# Reshaping a nanobody against a response regulator receiver domain

This site posed a problem of mixed chemistry: acidic side chains, which are costly to take out of water, lay right beside nonpolar ones, which gain from being covered. The target was a response regulator receiver domain-containing protein from Pseudomonadaceae, and the binder a 113-residue nanobody, numbered sequentially along its chain.

Target sequence: MKKVLLIDDDDDILIEVQEVISGLGFACYCAASVDAAIGEVKMHPDLDLIISDLRLPDQSGLRLLQLLAAENTSARSIPVIITSGHADRDDVVNLFRNGAVDFLPKPIHYEHLVALLGKMFPTHQMT

Starting nanobody: DVQLQASGGGSVQAGGSLRLSCVASQNIVEKGLMGWYRQVPGSQRERVALIVGRIKIYAGSVEGRFTISRDNAKNSIYLQMNNLKPEDSAVYYCRALGGRSYWGQGTQVTVSS

Co-folded model of the target and the binder:
Amino acid sequence: MKKVLLIDDDDDILIEVQEVISGLGFACYCAASVDAAIGEVKMHPDLDLIISDLRLPDQSGLRLLQLLAAENTSARSIPVIITSGHADRDDVVNLFRNGAVDFLPKPIHYEHLVALLGKMFPTHQMT
Amino acid sequence: DVQLQASGGGSVQAGGSLRLSCVASQNIVEKGLMGWYRQVPGSQRERVALIVGRIKIYAGSVEGRFTISRDNAKNSIYLQMNNLKPEDSAVYYCRALGGRSYWGQGTQVTVSS
Repeated sequence: MKKVLLIDDDDDILIEVQEVISGLGFACYCAASVDAAIGEVKMHPDLDLIISDLRLPDQSGLRLLQLLAAENTSARSIPVIITSGHADRDDVVNLFRNGAVDFLPKPIHYEHLVALLGKMFPTHQMT
Repeated sequence: DVQLQASGGGSVQAGGSLRLSCVASQNIVEKGLMGWYRQVPGSQRERVALIVGRIKIYAGSVEGRFTISRDNAKNSIYLQMNNLKPEDSAVYYCRALGGRSYWGQGTQVTVSS
């Protein structure tokens, strides 16, 4: 079973997106801050994907990318997708420079999310 | 606030069919995440089917037998349940997620062998 960490400080987004990801057969963990997300990464070294909001209450998703890149563990290899409602072109370029593998603008289009998960995990049976 | 009204439950023999309906009080069905859940006494509610946009997601135990659908003109979702089994007996609930999570009242489905 593939494992996803979803990071967003909006409880409604967490509930909605987690319901879809879990319905597709993924284990979905949630965090509401960068600090909580780092705790989840340490507790789940086998995470297969992180999906993170850019703006979080304690720090930015950009800072999360930098913290993961500085890890001396397998956590630096976990792919990260960034979501945001207010990213411009320069923000997106900066995210990719800091190691993001993709970007999902808000509101999340679930056809796009399903296609991304299928591309990243082609052997996963989405149910 | 969204109000959901589920209907269409009843008693059938194994192998039979039922169609559940859920009507929303506001225009949330077209673009919202909607779903059907079921609960047997003493257990947690389990996800049966979800619909969002063109994406339909089913629990493995019902895939191929159940179909979720949407009628935007009637502000409704449906669950067509075919080839029913005794283990499908439960109270079925519809749910809408649109800023908040909204639940309908349950409708009982009873499948006898």

Computation, not experiment, lay behind every structure and every effect on binding described here. At each step, a script made one or two replacements in the working design, the best found so far, and the variant was compared with it.

The starting nanobody met a helix bearing the target's Glu16, Glu19 and Val20, and a second helical patch at Tyr110, Glu111 and Val114. The binder's Arg47 and Arg95 formed salt bridges with Glu19, and its Tyr37 added a hydrogen bond there.

## CDR1 and CDR2 across the helices

The first step paired L33I with K56L. The binder's Leu33, in CDR1, had rested against the target's Glu16, Glu19 and Val20, while Lys56, in CDR2, had no lasting contact. In a word, the prediction was "better", and both replacements entered the working design. Ile33 lay against Glu16 and Tyr110, Leu56 grazed the target's Thr127, and the binder's Val52 now reached Val20. Isoleucine's earlier branch point may have suited the space between the helices, though neither replacement could be credited alone.

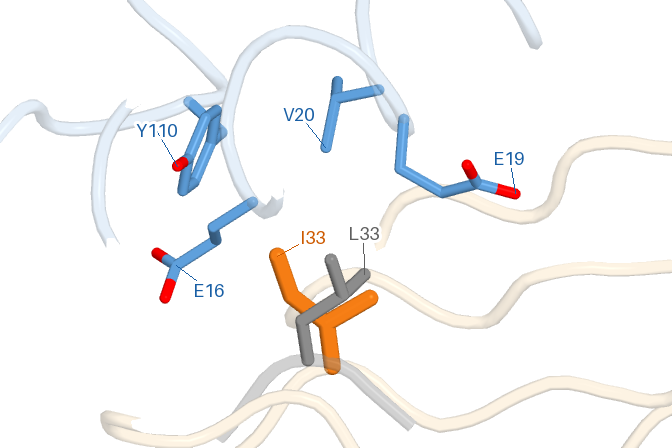
L33I near the target's Glu16, Glu19, Val20 and Tyr110, with the old side chain gray, the new one orange and target residues blue. Only one of the repeated predictions is pictured each time, with dashes for its possible hydrogen bonds; a bond that most other predictions lack is treated as absent in the text.

Next came L50K and I57S, both in CDR2. Leu50 had leaned on the target's Glu19, and Ile57 had covered Gly23, Leu24 and Thr127. This pair hurt predicted binding badly and was dropped. No reliable pose emerged. Lysine may have crowded a glutamate already served by arginines, or serine may have been too small and polar to cover Leu24.

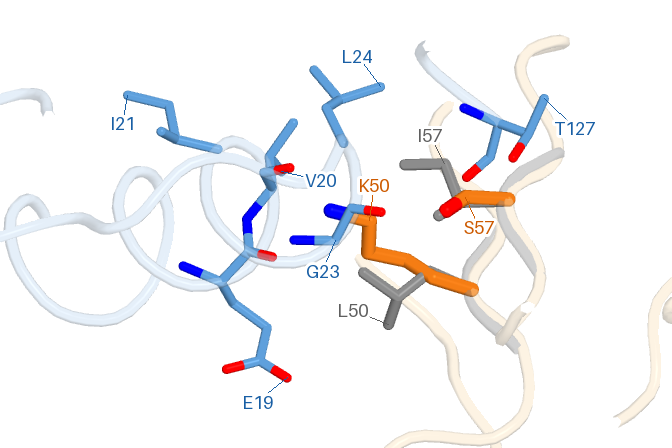
L50K and I57S laid onto the earlier pose, near the target's Glu19, Gly23, Leu24 and Thr127.

I33K and I57N then altered the isoleucine touching the target's Glu16 and Tyr110 and the one over Gly23 and Leu24. Frankly, the modelled variant looked like a long step backward, and it was set aside. It could not be placed with confidence, plausibly because polar groups had displaced nonpolar packing at separate parts of the interface.

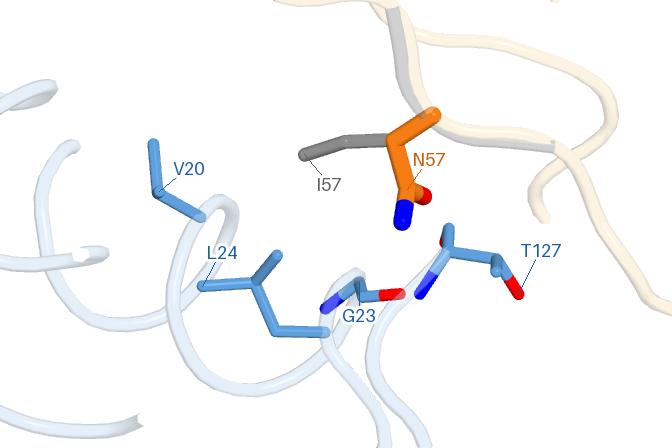
I57N laid onto the earlier pose, beside the target's Val20, Gly23, Leu24 and Thr127.

I55E changed a CDR2 residue that had nestled against the target's Tyr110, Glu111 and Val114. With this replacement, predicted affinity fell steeply, so Ile55 stayed. The model found no convincing arrangement. A carboxylate here would probably cover Val114 poorly while also being repelled by Glu111.

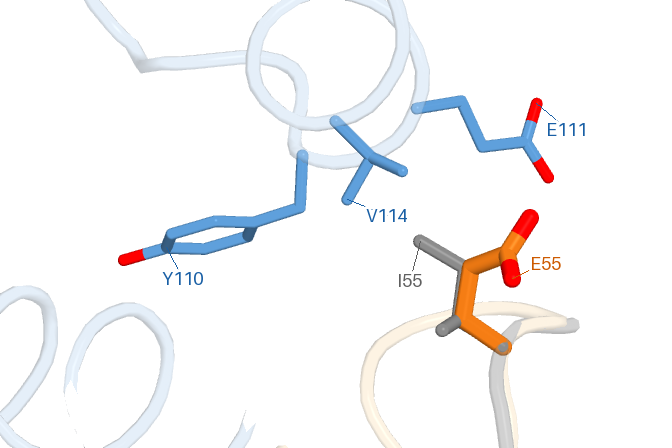
I55E laid onto the earlier pose, facing the target's Tyr110, Glu111 and Val114.

## Around CDR2 and the target's C-terminal region

Y58A removed a CDR2 ring that had only brushed the target's Thr127. The verdict: a worse predicted binder, which was not kept. Ala58 made a backbone-to-backbone hydrogen bond with Thr127, so the contacts did not explain the loss. The ring may have supported the nanobody's own structure.

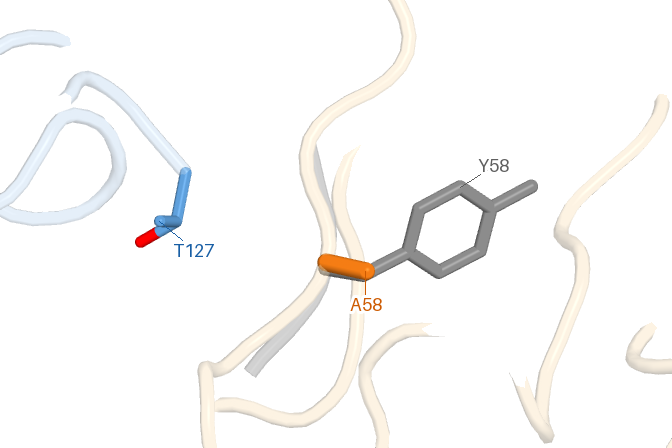
Y58A beside the target's Thr127.

G32A in CDR1 and G53E in CDR2 replaced glycines that had no persistent contact with the target. Summed up in a word, the computed result was "better", and both were carried forward. Ala32 still made no steady contact, but Glu53 settled against the target's His109 and Tyr110 and hydrogen-bonded to the backbone of Tyr110 and Glu111.

Backbone NH groups at the start of a helix often welcome a carboxylate, which may have outweighed the nearby like charge of Glu111. Replacing glycines could also have stiffened the loops, so the gain belonged to the pair.

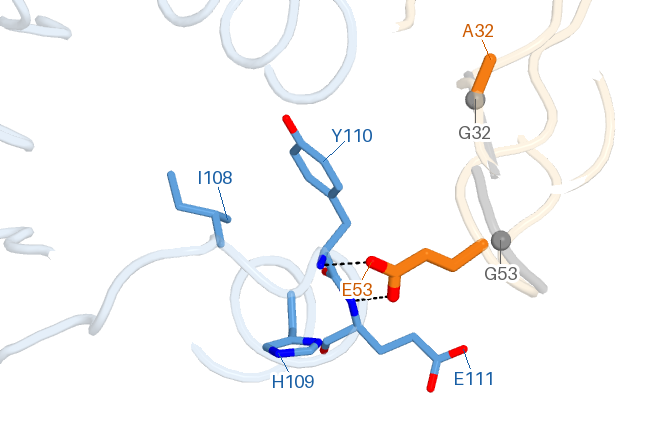
G53E and G32A, with the target's Ile108, His109, Tyr110 and Glu111.

L50F and E53S followed, changing the leucine against the target's Glu19 and the glutamate bonded to the backbone of Tyr110 and Glu111. Together they did severe harm to predicted binding and were discarded. The variant had no dependable pose. Phenylalanine may have been too bulky beside Glu19, and serine too short to take over the backbone bonds.

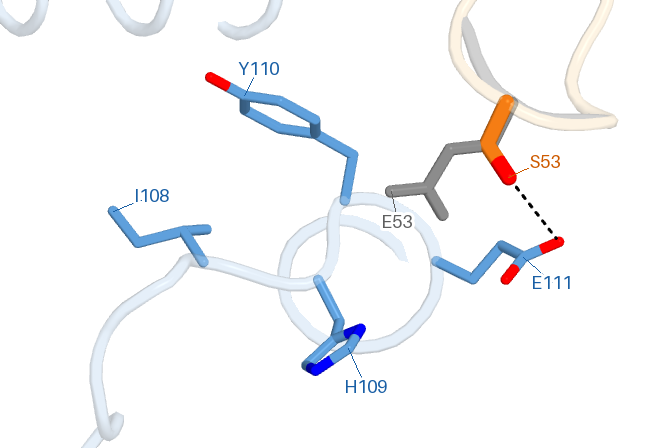
E53S near the target's Ile108, His109, Tyr110 and Glu111.

## CDR3 and its neighbors across the acidic face

R100K exchanged a CDR3 arginine that only skimmed the target's Asp12. In the prediction, this mutant honestly looked like a wash, and Arg100 remained. Lysine kept both the charge and the glancing contact, suggesting that this edge position had little preference between the two.

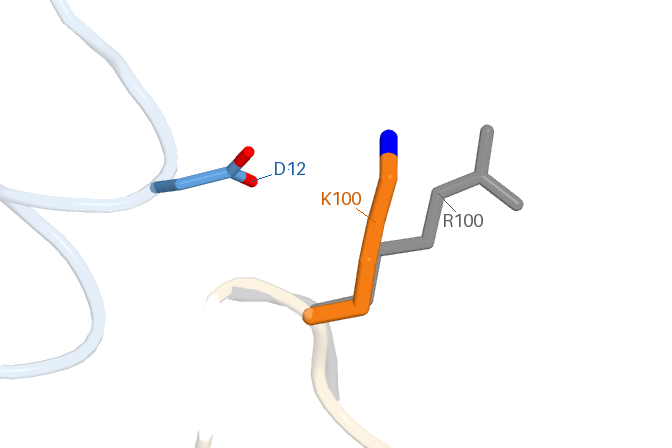
R100K beside the target's Asp12.

I33R and L97K put positive charges where Ile33 had touched the target's Glu16 and Tyr110, and where Leu97, in CDR3, had touched Glu19. With these, expected affinity dropped sharply, and neither was retained. No trustworthy complex was modelled. Even an acidic surface has hydrocarbon in its glutamate stems, and compact nonpolar residues may have fitted against those better than long, charged ones.

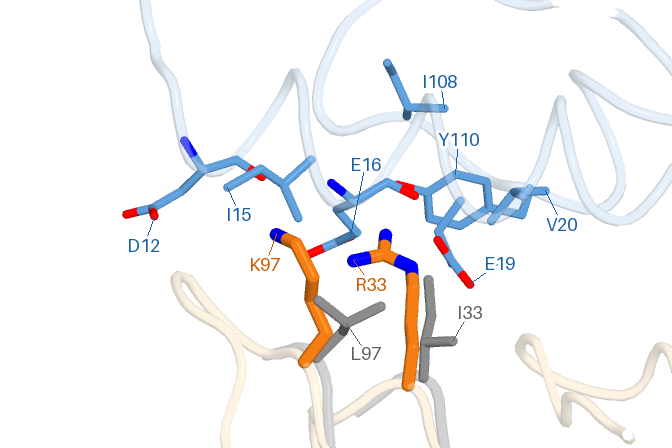
I33R and L97K laid onto the earlier pose, near the target's Glu16, Glu19, Val20 and Tyr110.

I33L restored the original leucine at the position touching the target's Glu16 and Tyr110, while I55K replaced the isoleucine on Glu111 and Val114. The result: a far worse predicted binder, also left behind. Its placement was uncertain. Since Leu33 had been compatible with the starting interface, Lys55 was the likelier cause. With I55E, this suggested that position 55 needed nonpolar surface more than either charge.

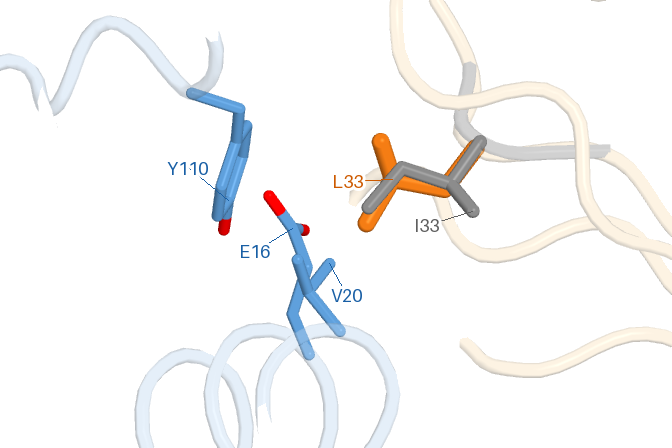
I33L laid onto the earlier pose, with the target's Glu16, Val20 and Tyr110.

## The contacts flanking Val20 and Tyr110

E53V and I57L changed the glutamate bonded to the target's backbone at Tyr110 and Glu111, and the isoleucine over Gly23 and Leu24. The one-word prediction was "worse", so the working design stood. Leu57 covered the same residues as before, but Val53 merely leaned on Glu111. The hydrogen bonds from position 53 were gone, as was the backbone bond between the binder's Arg54 and Glu111. That pointed toward E53V, without clearing I57L.

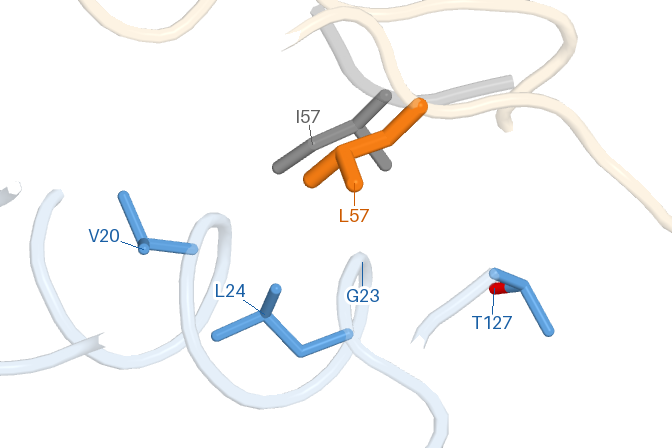
I57L beside the target's Val20, Gly23, Leu24 and Thr127.

I33K was then made alone, again replacing the isoleucine against the target's Glu16 and Tyr110. It damaged predicted binding greatly and was not adopted. Yet Lys33 touched both residues and even formed a salt bridge with Glu16. The ion pair apparently failed to repay the cost of drawing a charge out of water into a partly nonpolar site. This replacement alone could have accounted for the earlier loss alongside I57N.

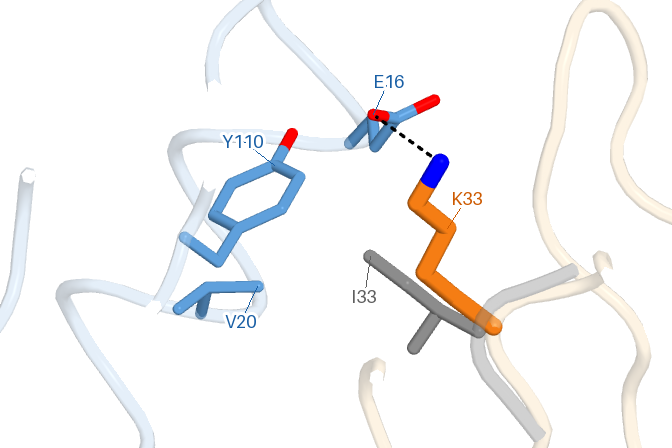
I33K among the target's Glu16, Val20 and Tyr110.

## CDR3 and CDR2 along the two helices

G99N added a side chain to a CDR3 glycine in light contact with the target's Asp12 and Glu16. The modelled mutant looked like a step backward, and Gly99 was kept. Asn99 grazed only Asp12. Such faint contacts explained little, but the loop may have relied on glycine's freedom to bend.

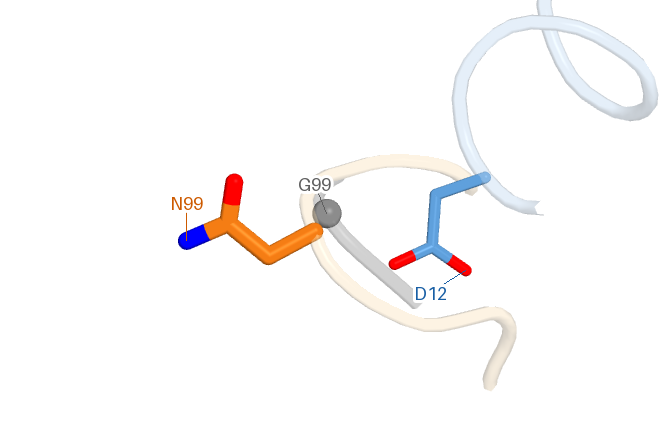
G99N near the target's Asp12.

E53I and R95K altered the glutamate bonded to the target's backbone and the CDR3 arginine paired with Glu19. With both in place, computed affinity plunged, and they were dropped. The pose could not be established. Isoleucine had no side-chain group for hydrogen bonding, and lysine, though still positive, lacked arginine's reach and broad, flat head. Either loss could have mattered.

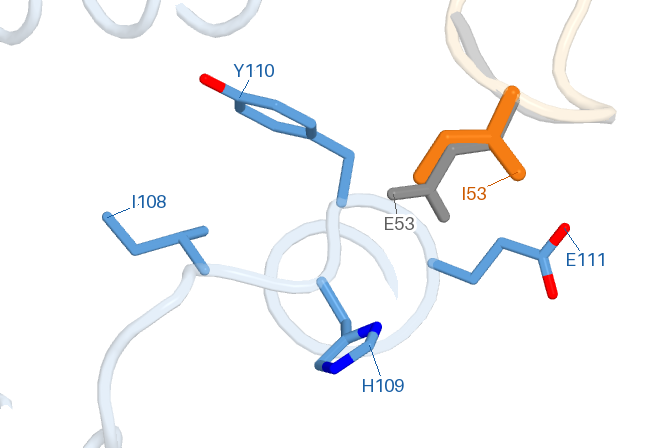
E53I laid onto the earlier pose, near the target's Ile108, His109, Tyr110 and Glu111.

L97I rearranged the branching of the CDR3 leucine resting on the target's Glu19. The outcome: essentially no change in predicted binding, so Leu97 stayed. Ile97 touched Glu16 as well as Glu19, but the wider contact brought no clear benefit. Similar size and nonpolar character seemed to be enough.

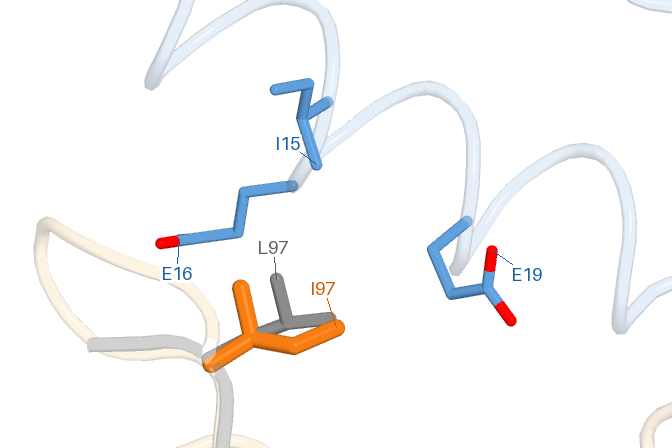
L97I against the target's Ile15, Glu16 and Glu19.

G98R replaced a CDR3 glycine that had just brushed the target's Glu16. If one word had to describe the prediction, it was "better", and Arg98 joined the working design. The arginine itself still only grazed Glu16, with no salt bridge. Elsewhere, Leu97 gained contact with the target's Ile15 and Glu16, and Ile33 reached Val20 as Val52 let go of it. The benefit may have come from a reseated loop, or from general attraction to the acidic helix by a charge that could stay in water.

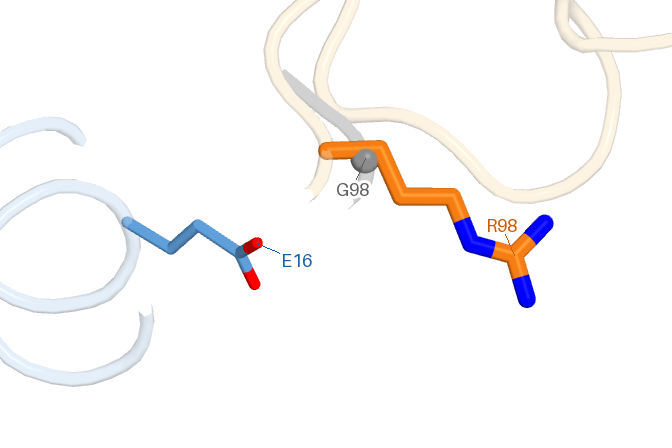
G98R beside the target's Glu16.

V52G and L56I changed CDR2 where Val52 had pressed on the target's Tyr110 and Leu56 had lightly touched Thr127. This pair weakened predicted binding greatly and was not kept. No credible pose remained. Glycine would have uncovered part of the tyrosine and loosened the loop, making it the likelier cause, though the two replacements were not separated.

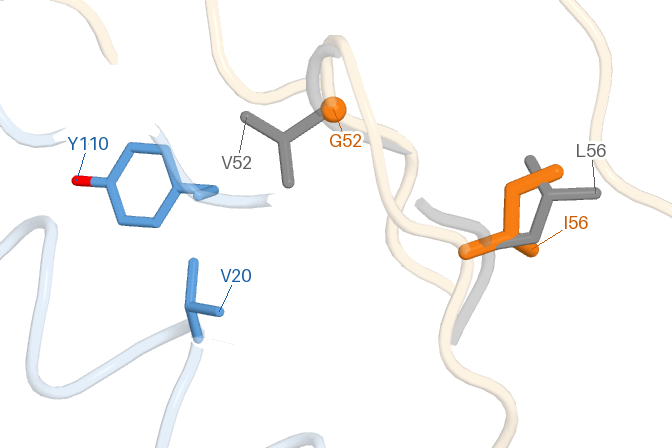
V52G and L56I laid onto the earlier pose, with the target's Val20 and Tyr110.

## The whole interface

The best design carried G32A, L33I, G53E, K56L and G98R. It was predicted to bind far better than the starting nanobody, with a confidently modelled interface.

Final nanobody: DVQLQASGGGSVQAGGSLRLSCVASQNIVEKAIMGWYRQVPGSQRERVALIVERILIYAGSVEGRFTISRDNAKNSIYLQMNNLKPEDSAVYYCRALRGRSYWGQGTQVTVSS

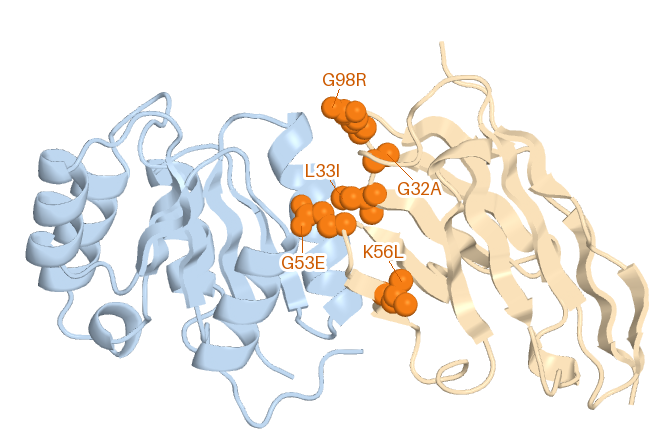
The final complex, with the target pale blue, the binder pale orange and side chains that differ from the start as orange spheres.

The predictions favored a polar anchor on each helix. The target's Glu19 was held by the binder's Tyr37, Arg47 and Arg95, although their individual contributions were never isolated. The target's backbone at Tyr110 and Glu111 was met by Glu53, and every variant that gave up this glutamate, always with a second replacement, fared worse.

Around those anchors, the models preferred compact aliphatic side chains: Ile33 on the target's Glu16, Val20 and Tyr110, Leu50 on Glu19, Val52 on Tyr110, Ile55 on Glu111 and Val114, Ile57 on Gly23 and Leu24, and leucine or isoleucine at 97. At the rim, they favored Arg98, Gly99 and Tyr58, and accepted arginine or lysine at 100.

What the predictions discouraged was treating this acidic site as an invitation to add charge everywhere. The clearest cases were lysine at 33 and glutamate at 55, and paired replacements also argued against polar residues at 50, 57 and 97 and against glycine at 52. Added positive charge was favored at the edge of the interface, with the nonpolar packing left intact.